The target was a PadR family transcriptional regulator from Methanomassiliicoccales.

Target sequence: MIGKPHMYKGNRISPSQLIMLIKLADRPMYGYELLKALREDYHGVWDPQTGAVYPALRRLQEHGLLSVENKEGKDHYSLTPEGEAWLDETLATISSEILFMSRTMEVMGRAYLARKGEVENFIPLDERSPEERLKHLWVVRDGVRNNLRMLEAHISELEGELNQ

Starting binder sequence: GKMTKEELLEMLEEIVRESNAIFDRYREALEEDEDFSDEARRNFIEILEGFQDLFKMRSDFFLGAIRKL

Predicted structure:
């Protein structure tokens, strides 16, 4: 179940299309407003062009995920009820995947502490004693320090390769 | 009752593999996205791989620490 592509009625919904649906879920927009919002939100990462965005919007409309209304001579896009329902399910799936990966890290931390004899059961952070919160933060701190060391080592290796 | 160290490590390693399968699926979806420019596609993939690298570094830390117990 985890890792399946996002599909609607046999049509694959790409990451760019998903981003467009998410933006339009905030409020209906004209195409130029969406383009501007995307350029602002993804500055330095994605500079969307009209030649790619408008055909993608047309495909989403053809699939039944968007509706278009002519307002003041311009196309105004909104999600259909089916599009809203599909997006809600898809975001719930993405959220579950993020939570799964987050809980994996938490389980590993608890397993480490339990084997050291430092904790017996998981207790939410806001219910822990100051001592338990501090011990948990030390584990997190040590993990972050290790991640930084690994990143620095990798950067140094690549810098050495570029200087050859 | 009690799970052996080896059984615990096997369970944790399976969970890590499942997490990496999630990253692989999203990377494939980005690679196949024809509405991104080549530059945008590379940028999103680099961001995703950065998150995957941080996940790997953290999981390696805990698995290594547990193995030493």
């Amino acid at each position: 179940m985890i890792g399946k592509p996002h599909m609607y009625k046999g049509n694959r919904i790409s990451p760019s299309q998903l981003i467009m649906l998410i933006k339009l879920a905030d409020r209906p927009m004209y195409g130029y407003e969406l383009l501007k919002a995307l350029r602002e939100d993804y500055h330095g990462v994605w500079d969307p062009q009209t030649g790619a965005v408008y055909p993608a919007l047309r495909r989403l409309q053809e699939h039944g995920l968007l509706s278009v209304e002519n307002k003041e001579g311009k196309d105004h896009y909104s999600l259909t009820p089916e599009g809203e329902a599909w997006l809600d399910e898809t975001l719930a799936t993405i959220s579950s995947e993020i939570l799964f990966m987050s809980r994996t890290m938490e389980v590993m931390g608890r397993a480490y502490l339990a084997r050291k004899g430092e904790v017996e059961n998981f207790i939410p952070l806001d219910e822990r004693s100051p001592e338990e919160r501090l011990k948990h933060l030390w584990v997190v701190r040590d993990g972050v320090r290790n991640n930084l060391r690994m990143l620095e080592a990798h950067i140094s290796e690549l810098e050495g390769e570029l200087n050859q | 009752g009690k799970m052996t160290k080896e059984e615990l490590l096997e369970m944790l390693e399976e969970i890590v593999r499942e997490s990496n399968a999630i990253f692989d699926r999203y990377r494939e979806a980005l690679e196949e996205d024809e509405d991104f420019s080549d530059e945008a596609r590379r940028n999103f993939i680099e961001i995703l791989e950065g998150f995957q690298d941080l996940f790997k570094m953290r999981s390696d830390f805990f698995l290594g620490a547990i193995r030493k117990l």

All structures and effects on binding described here came from a structure prediction model, so they are presumably sensible estimates, but none was measured.

Round 1 changed the binder's Phe36 to Asp and Asn43 to Leu, and predicted affinity fell sharply. In the starting design, which remained the baseline, loop residue Phe36 lay against the target's Pro15, Ser16 and Trp46, while Asn43 in helix 2 hydrogen-bonded to the backbone of target Val45. The variant could not be placed reliably, but a carboxylate probably suited this largely nonpolar patch poorly.

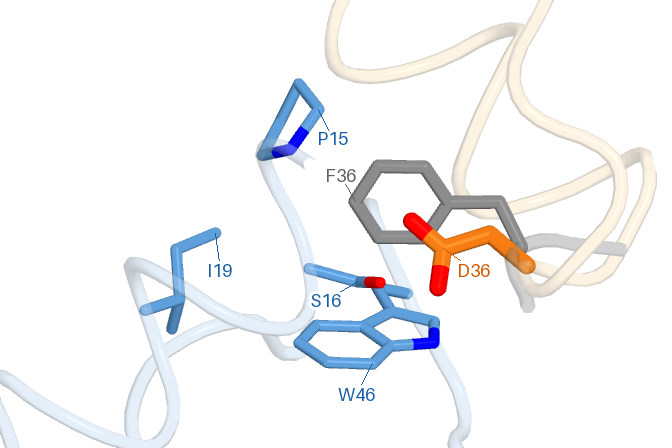
Phe36 to Asp, overlaid on the baseline pose near target Pro15, Ser16 and Trp46, with the old side chain gray, the new one orange and target residues blue. Only one of the repeated predictions is pictured each time, with dashes for its possible hydrogen bonds; the text goes by what most predictions agree on, which may be fewer bonds.

In round 2, Ile15 to His and Ala40 to Ile ranked lower than the baseline. Histidine kept helix 1 against target Phe100 and Thr104, and Ile40 still touched target Trp46, but binder Phe36 lost target Pro15. Either added polarity at 15 or crowding at 40 could have been responsible.

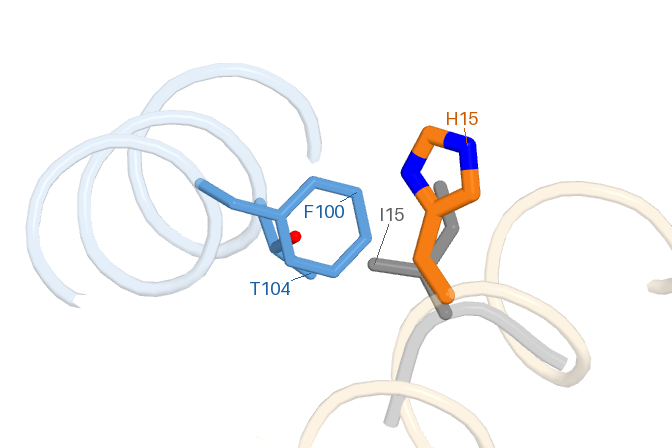
Ile15 to His beside target Phe100 and Thr104.

Round 3, Arg25 to Leu with Leu69 to Met, left predicted affinity about level, and the baseline stood. Leu25 in helix 1 still lay along the target's Gly3, Lys4 and Pro5, but lacked arginine's backbone hydrogen bonds and its salt bridge to target Glu97, suggesting these were dispensable. At the binder's C-terminus, methionine kept leucine's partners.

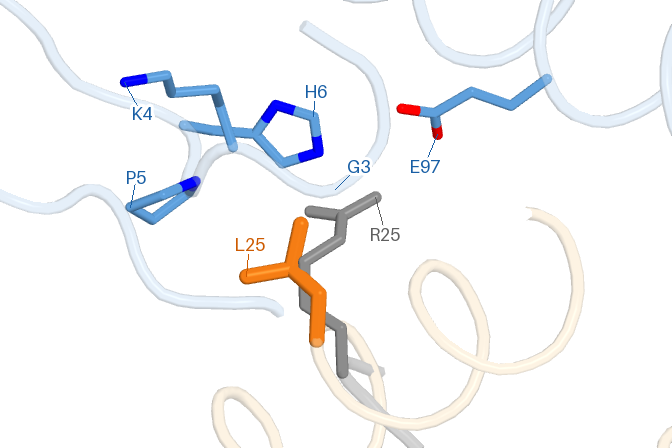
Arg25 to Leu near target Gly3, Lys4, Pro5 and Glu97.

Round 4 introduced Lys5 to Trp and Leu30 to Trp, a pair disfavored by the calculation. At opposite ends of helix 1, Trp5 newly reached target Ala111 and Ala114, and Trp30 reached target Ile19. However, binder Leu8 lost Ala111 and binder Phe44 lost Ile19, so the large rings may have displaced existing packing.

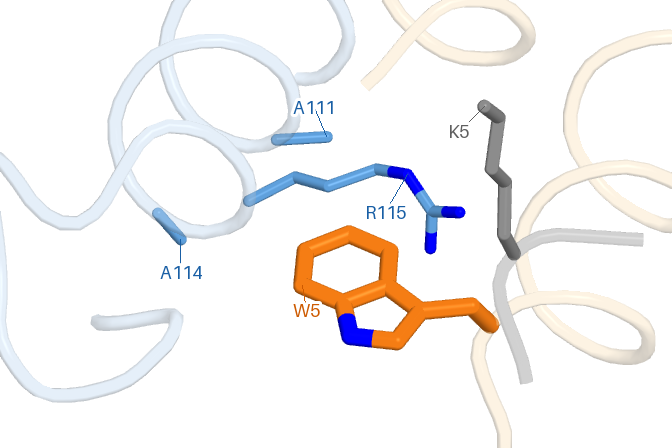
Lys5 to Trp beside target Ala111, Ala114 and Arg115.

Arg25 to Leu returned in round 5 with Met57 to Arg, ranking alongside the baseline without replacing it. Position 25 again lost its polar bonds. Met57 in helix 2 had touched target Asn147 and Met150, whereas arginine found no consistent partner, hinting that this edge contributed little.

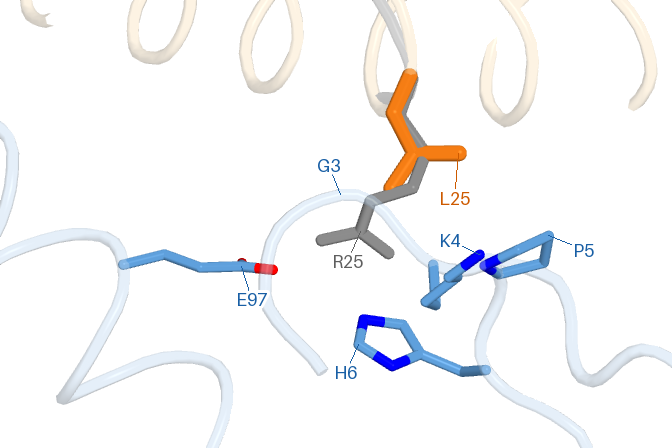
Arg25 to Leu with target Gly3 through His6 and Glu97.

In round 6, Phe36 to Ser and Phe44 to Met underperformed in silico. Ser36 only grazed target Ser16 and Trp46, and Met44 in helix 2 kept target Val45 and Trp46 but lost Ile19 and Tyr42. A new hydrogen bond from binder Asp35 to target Ser14 apparently could not make up for the missing rings.

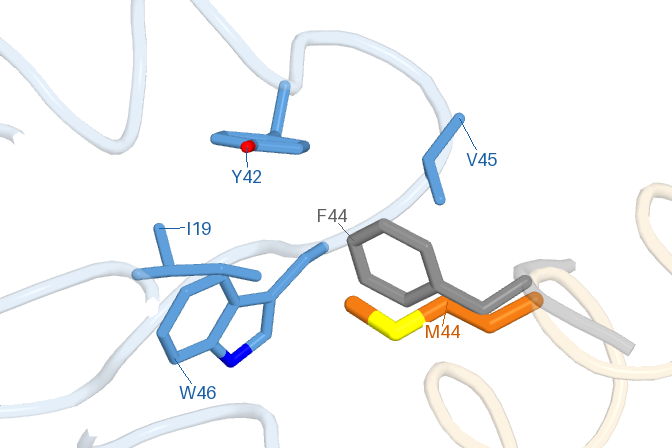
Phe44 to Met among target Ile19, Tyr42, Val45 and Trp46.

Round 7 tried Phe62 to Tyr and Leu69 to Ser, which were neutral in the calculation and were not kept. Tyr62 in helix 2 stayed on target Met108 and Gly109 and added Tyr112. Ser69 gave up target Tyr112 and Lys116 but hydrogen-bonded to Arg115, so gains and losses may have balanced.

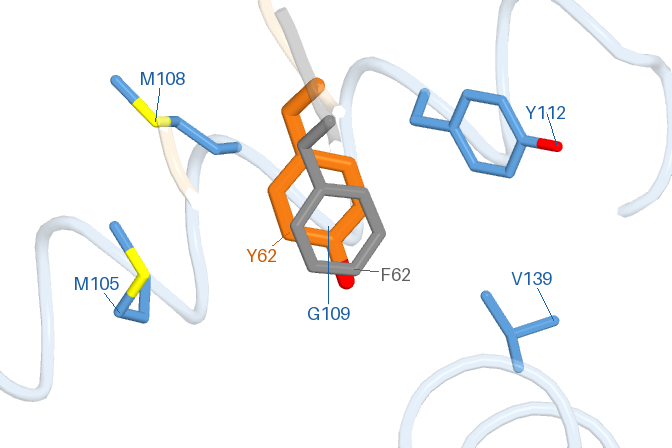
Phe62 to Tyr near target Met108, Gly109 and Tyr112.

With Leu12 to Ile and Phe44 to Ile, round 8 ranked far lower. Leu12 in helix 1 had rested on target Met108, and Phe44 on target Ile19, Tyr42, Val45 and Trp46. No trustworthy binding arrangement emerged, so a poor fit of β-branched isoleucine at either site was only an inference.

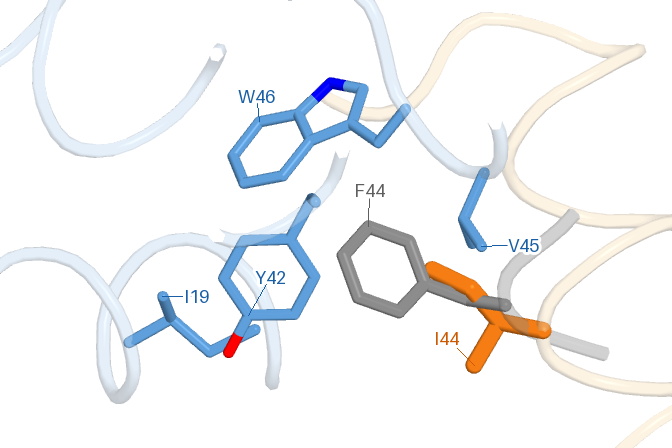
Phe44 to Ile with target Ile19, Tyr42, Val45 and Trp46.

Round 9, Met3 to Gln and Arg58 to Tyr, was predicted to impair binding. Position 3 in the N-terminal loop lost a glancing contact with target Arg115, while Tyr58 in helix 2 kept target Met105. Binder Phe55 shifted from target Met101 to Thr104, but it had done so harmlessly in round 3, leaving the drop unexplained.

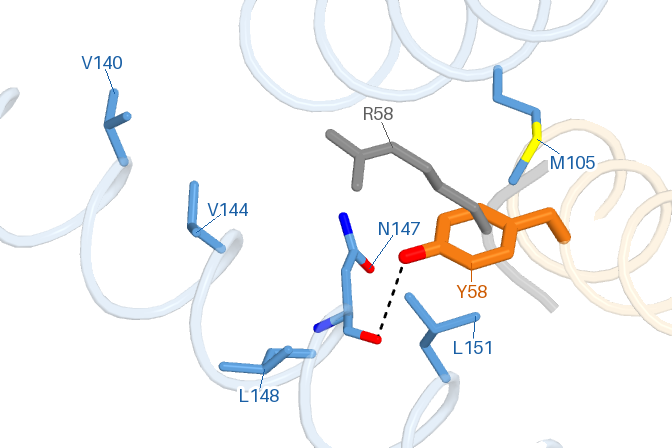
Arg58 to Tyr near target Met105, Val144 and Asn147.

Round 10 changed Leu8 to Glu and Ile15 to Met, and predicted affinity rose sharply. In helix 1, Glu8 kept target Ala111 and formed a salt bridge with Arg115, which also gained hydrogen bonds to the backbone of binder Met3 and Thr4. The longer, flexible Met15 added target Val107 to Phe100 and Thr104. Charge pairing, fuller packing or both could explain the gain, and this variant became the baseline.

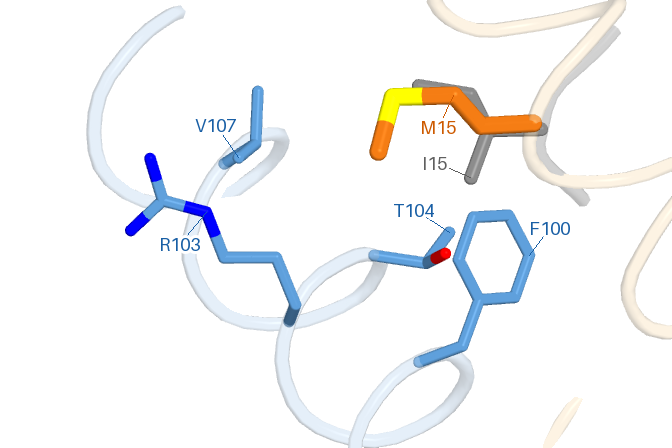
Ile15 to Met beside target Phe100, Arg103, Thr104 and Val107.

In round 11, Phe62 to Leu and Ala65 to Leu ranked about even with the new baseline and were set aside. Leu62 retained target Met108 but lost Gly109 and Tyr112, while Leu65, a helical turn further on, touched Tyr112 as alanine had. A ring at 62 thus seemed optional, at least in this pairing.

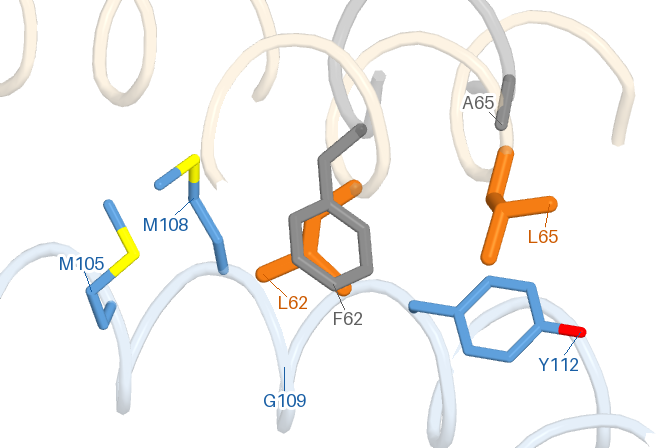
Phe62 to Leu and Ala65 to Leu near target Met108, Gly109 and Tyr112.

Round 12 combined Ala65 to Leu with Ile66 to Phe, and the calculation disfavored them. Near the end of helix 2, Phe66 exchanged target Tyr112 for Arg115, while binder Phe62 lost Tyr112 and binder Lys5 lost Arg115. The bulky ring may have disturbed its neighbors, though it was never tested alone.

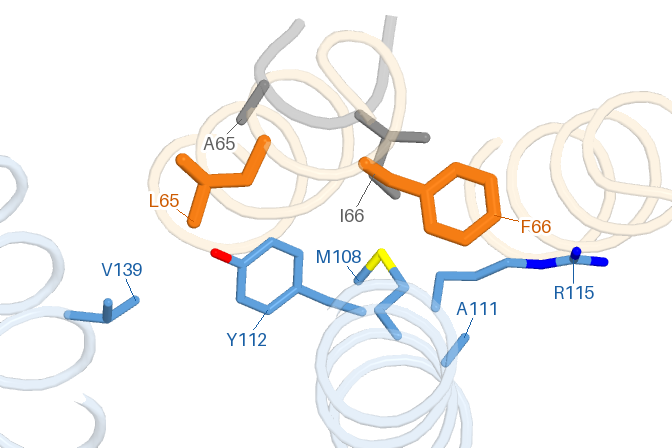
Ile66 to Phe and Ala65 to Leu beside target Ala111, Tyr112 and Arg115.

Met15 to Gln and Arg25 to Met, in round 13, made little difference to predicted binding, so the baseline held. Gln15 lost target Val107 but hydrogen-bonded to Thr104, perhaps in compensation. Met25 followed target Gly3 through Pro5 without the Glu97 salt bridge, much as leucine had.

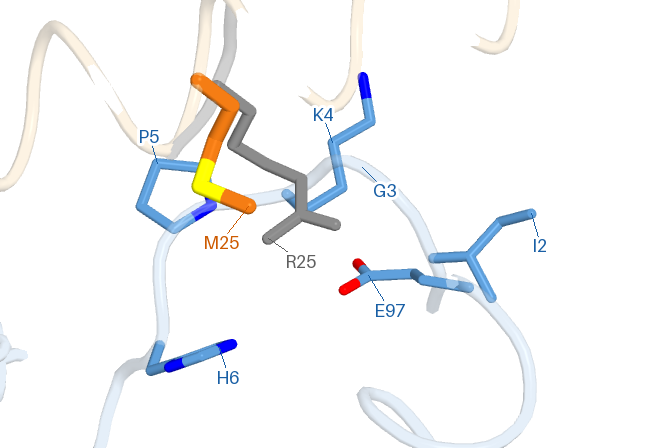
Arg25 to Met near target Gly3, Lys4, Pro5 and Glu97.

Round 14, Phe44 to Ser with Phe62 to Asn, underperformed badly in silico. Ser44 merely brushed target Val45, Asn62 kept only target Met108, and binder Phe36 slipped off target Pro15. Leucine at 62 had been tolerated with the same reduced contact, so the likely costs were polarity there, the vacated hydrophobic patch at 44, or both.

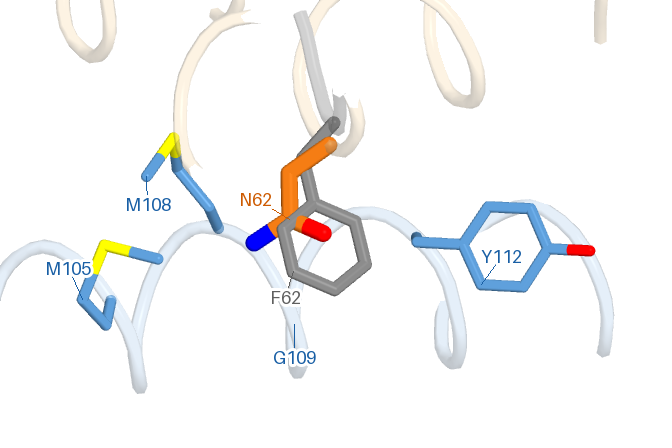
Phe62 to Asn beside target Met108, Gly109 and Tyr112.

In round 15, Thr4 to Asp and Leu69 to Tyr left the ranking essentially unchanged and were not adopted. Asp4 lost the backbone hydrogen bond to target Arg115, and Tyr69 kept target Arg115 and Lys116 but not Tyr112. Both terminal positions appeared forgiving.

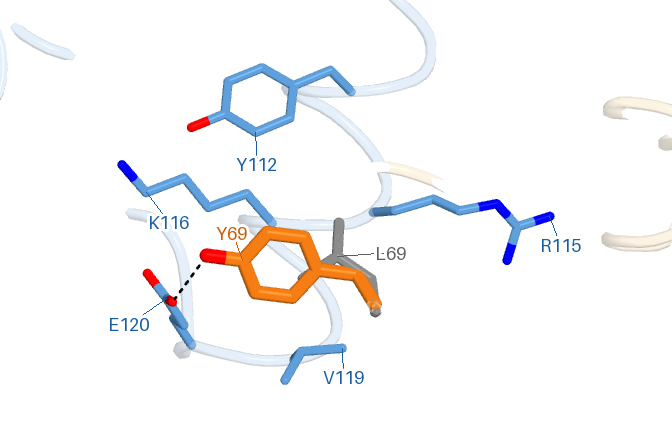
Leu69 to Tyr near target Tyr112, Arg115 and Lys116, with the old binder overlaid on the new pose.

Round 16 made the mutations Phe36 to Trp and Ile47 to Val, and predicted affinity fell. Trp36 kept phenylalanine's partners and added target Ile19, but the shorter Val47 in helix 2 no longer held target Val45. That loss may have outweighed the gain, or the larger ring may have fitted less comfortably.

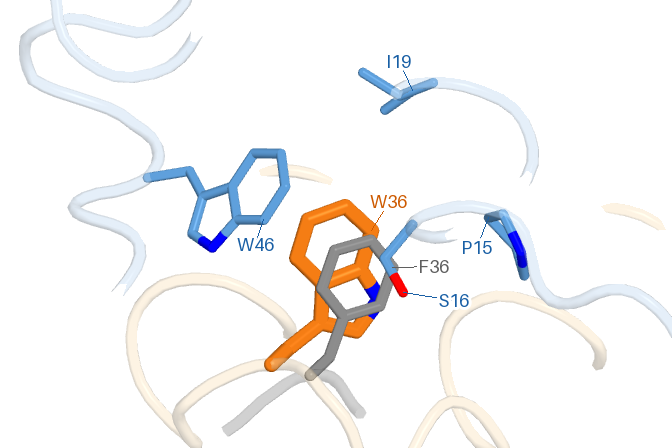
Phe36 to Trp among target Pro15, Ser16, Ile19 and Trp46.

Arg25 to Lys and Phe44 to Glu, in round 17, were strongly disfavored by the calculation. The complex was too uncertain for new contacts to be read. Lysine preserved the charge at a previously tolerant position, so a carboxylate facing target Ile19, Val45 and Trp46 was a plausible cause, though not an isolated one.

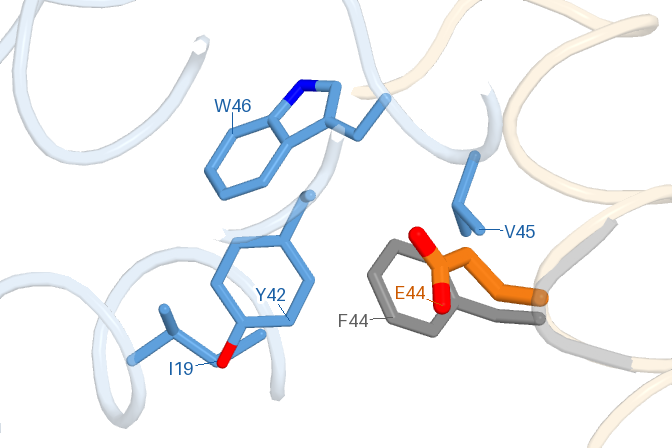
Phe44 to Glu, overlaid on the baseline pose near target Ile19, Tyr42, Val45 and Trp46.

Round 18, Leu12 to Met with Arg58 to Gln, was predicted to improve binding. Met12 kept target Val107 and Met108 and reached Ala111, which binder Glu8 relinquished. Gln58 stayed against target Met105 and added a hydrogen bond to Asn147. Together these apparently outweighed the loss of backbone bonds from binder Met3 and Thr4 to target Arg115, and both mutations were kept.

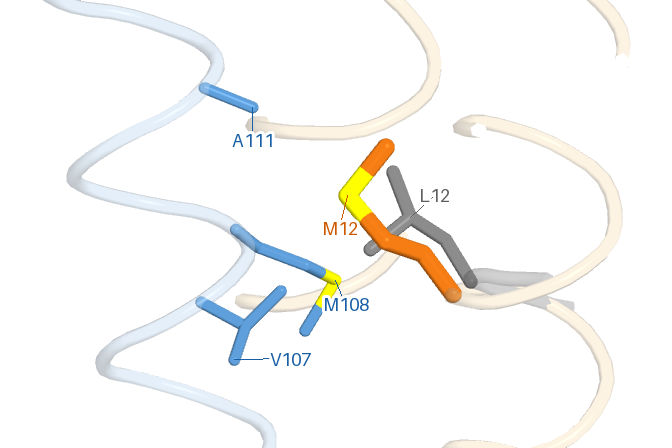
Leu12 to Met beside target Val107, Met108 and Ala111.

The best design overall carried Leu8 to Glu, Leu12 to Met, Ile15 to Met and Arg58 to Gln. It ranked far higher than the start, with a confidently predicted interface.

Final binder sequence: GKMTKEEELEMMEEMVRESNAIFDRYREALEEDEDFSDEARRNFIEILEGFQDLFKMQSDFFLGAIRKL

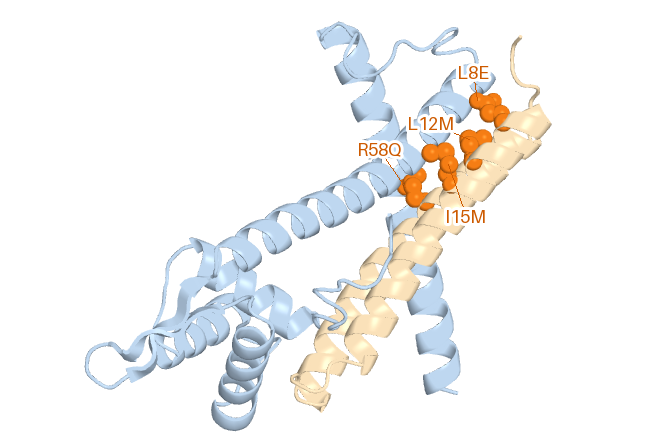
The whole final complex, with the target pale blue, the binder pale orange and side chains that differ from the start as orange spheres.

Overall, the predictions favored a binder that covered two hydrophobic regions of the target. Around target Pro15, Ile19, Tyr42, Val45 and Trp46, they preferred phenylalanine at binder positions 36 and 44, supported by a small Ala40, a hydrogen-bonding Asn43 and Ile47. Every variant that replaced either phenylalanine ranked lower, although each carried a second mutation.

Along the target helix from Phe100 to Tyr112, they favored flexible methionines at binder positions 12 and 15, with glutamine tolerated at 15, an aromatic ring or leucine at 62, and isoleucine at 66. Polar residues suited the margins, where binder Glu8 met target Arg115 and binder Gln58 met target Asn147, though each arrived together with a methionine. Binder positions 4, 25, 57 and 69 allowed some freedom. The predictions argued against small polar or acidic replacements for the binder's phenylalanines at 36, 44 and 62, and against larger rings that gained contacts at their neighbors' expense.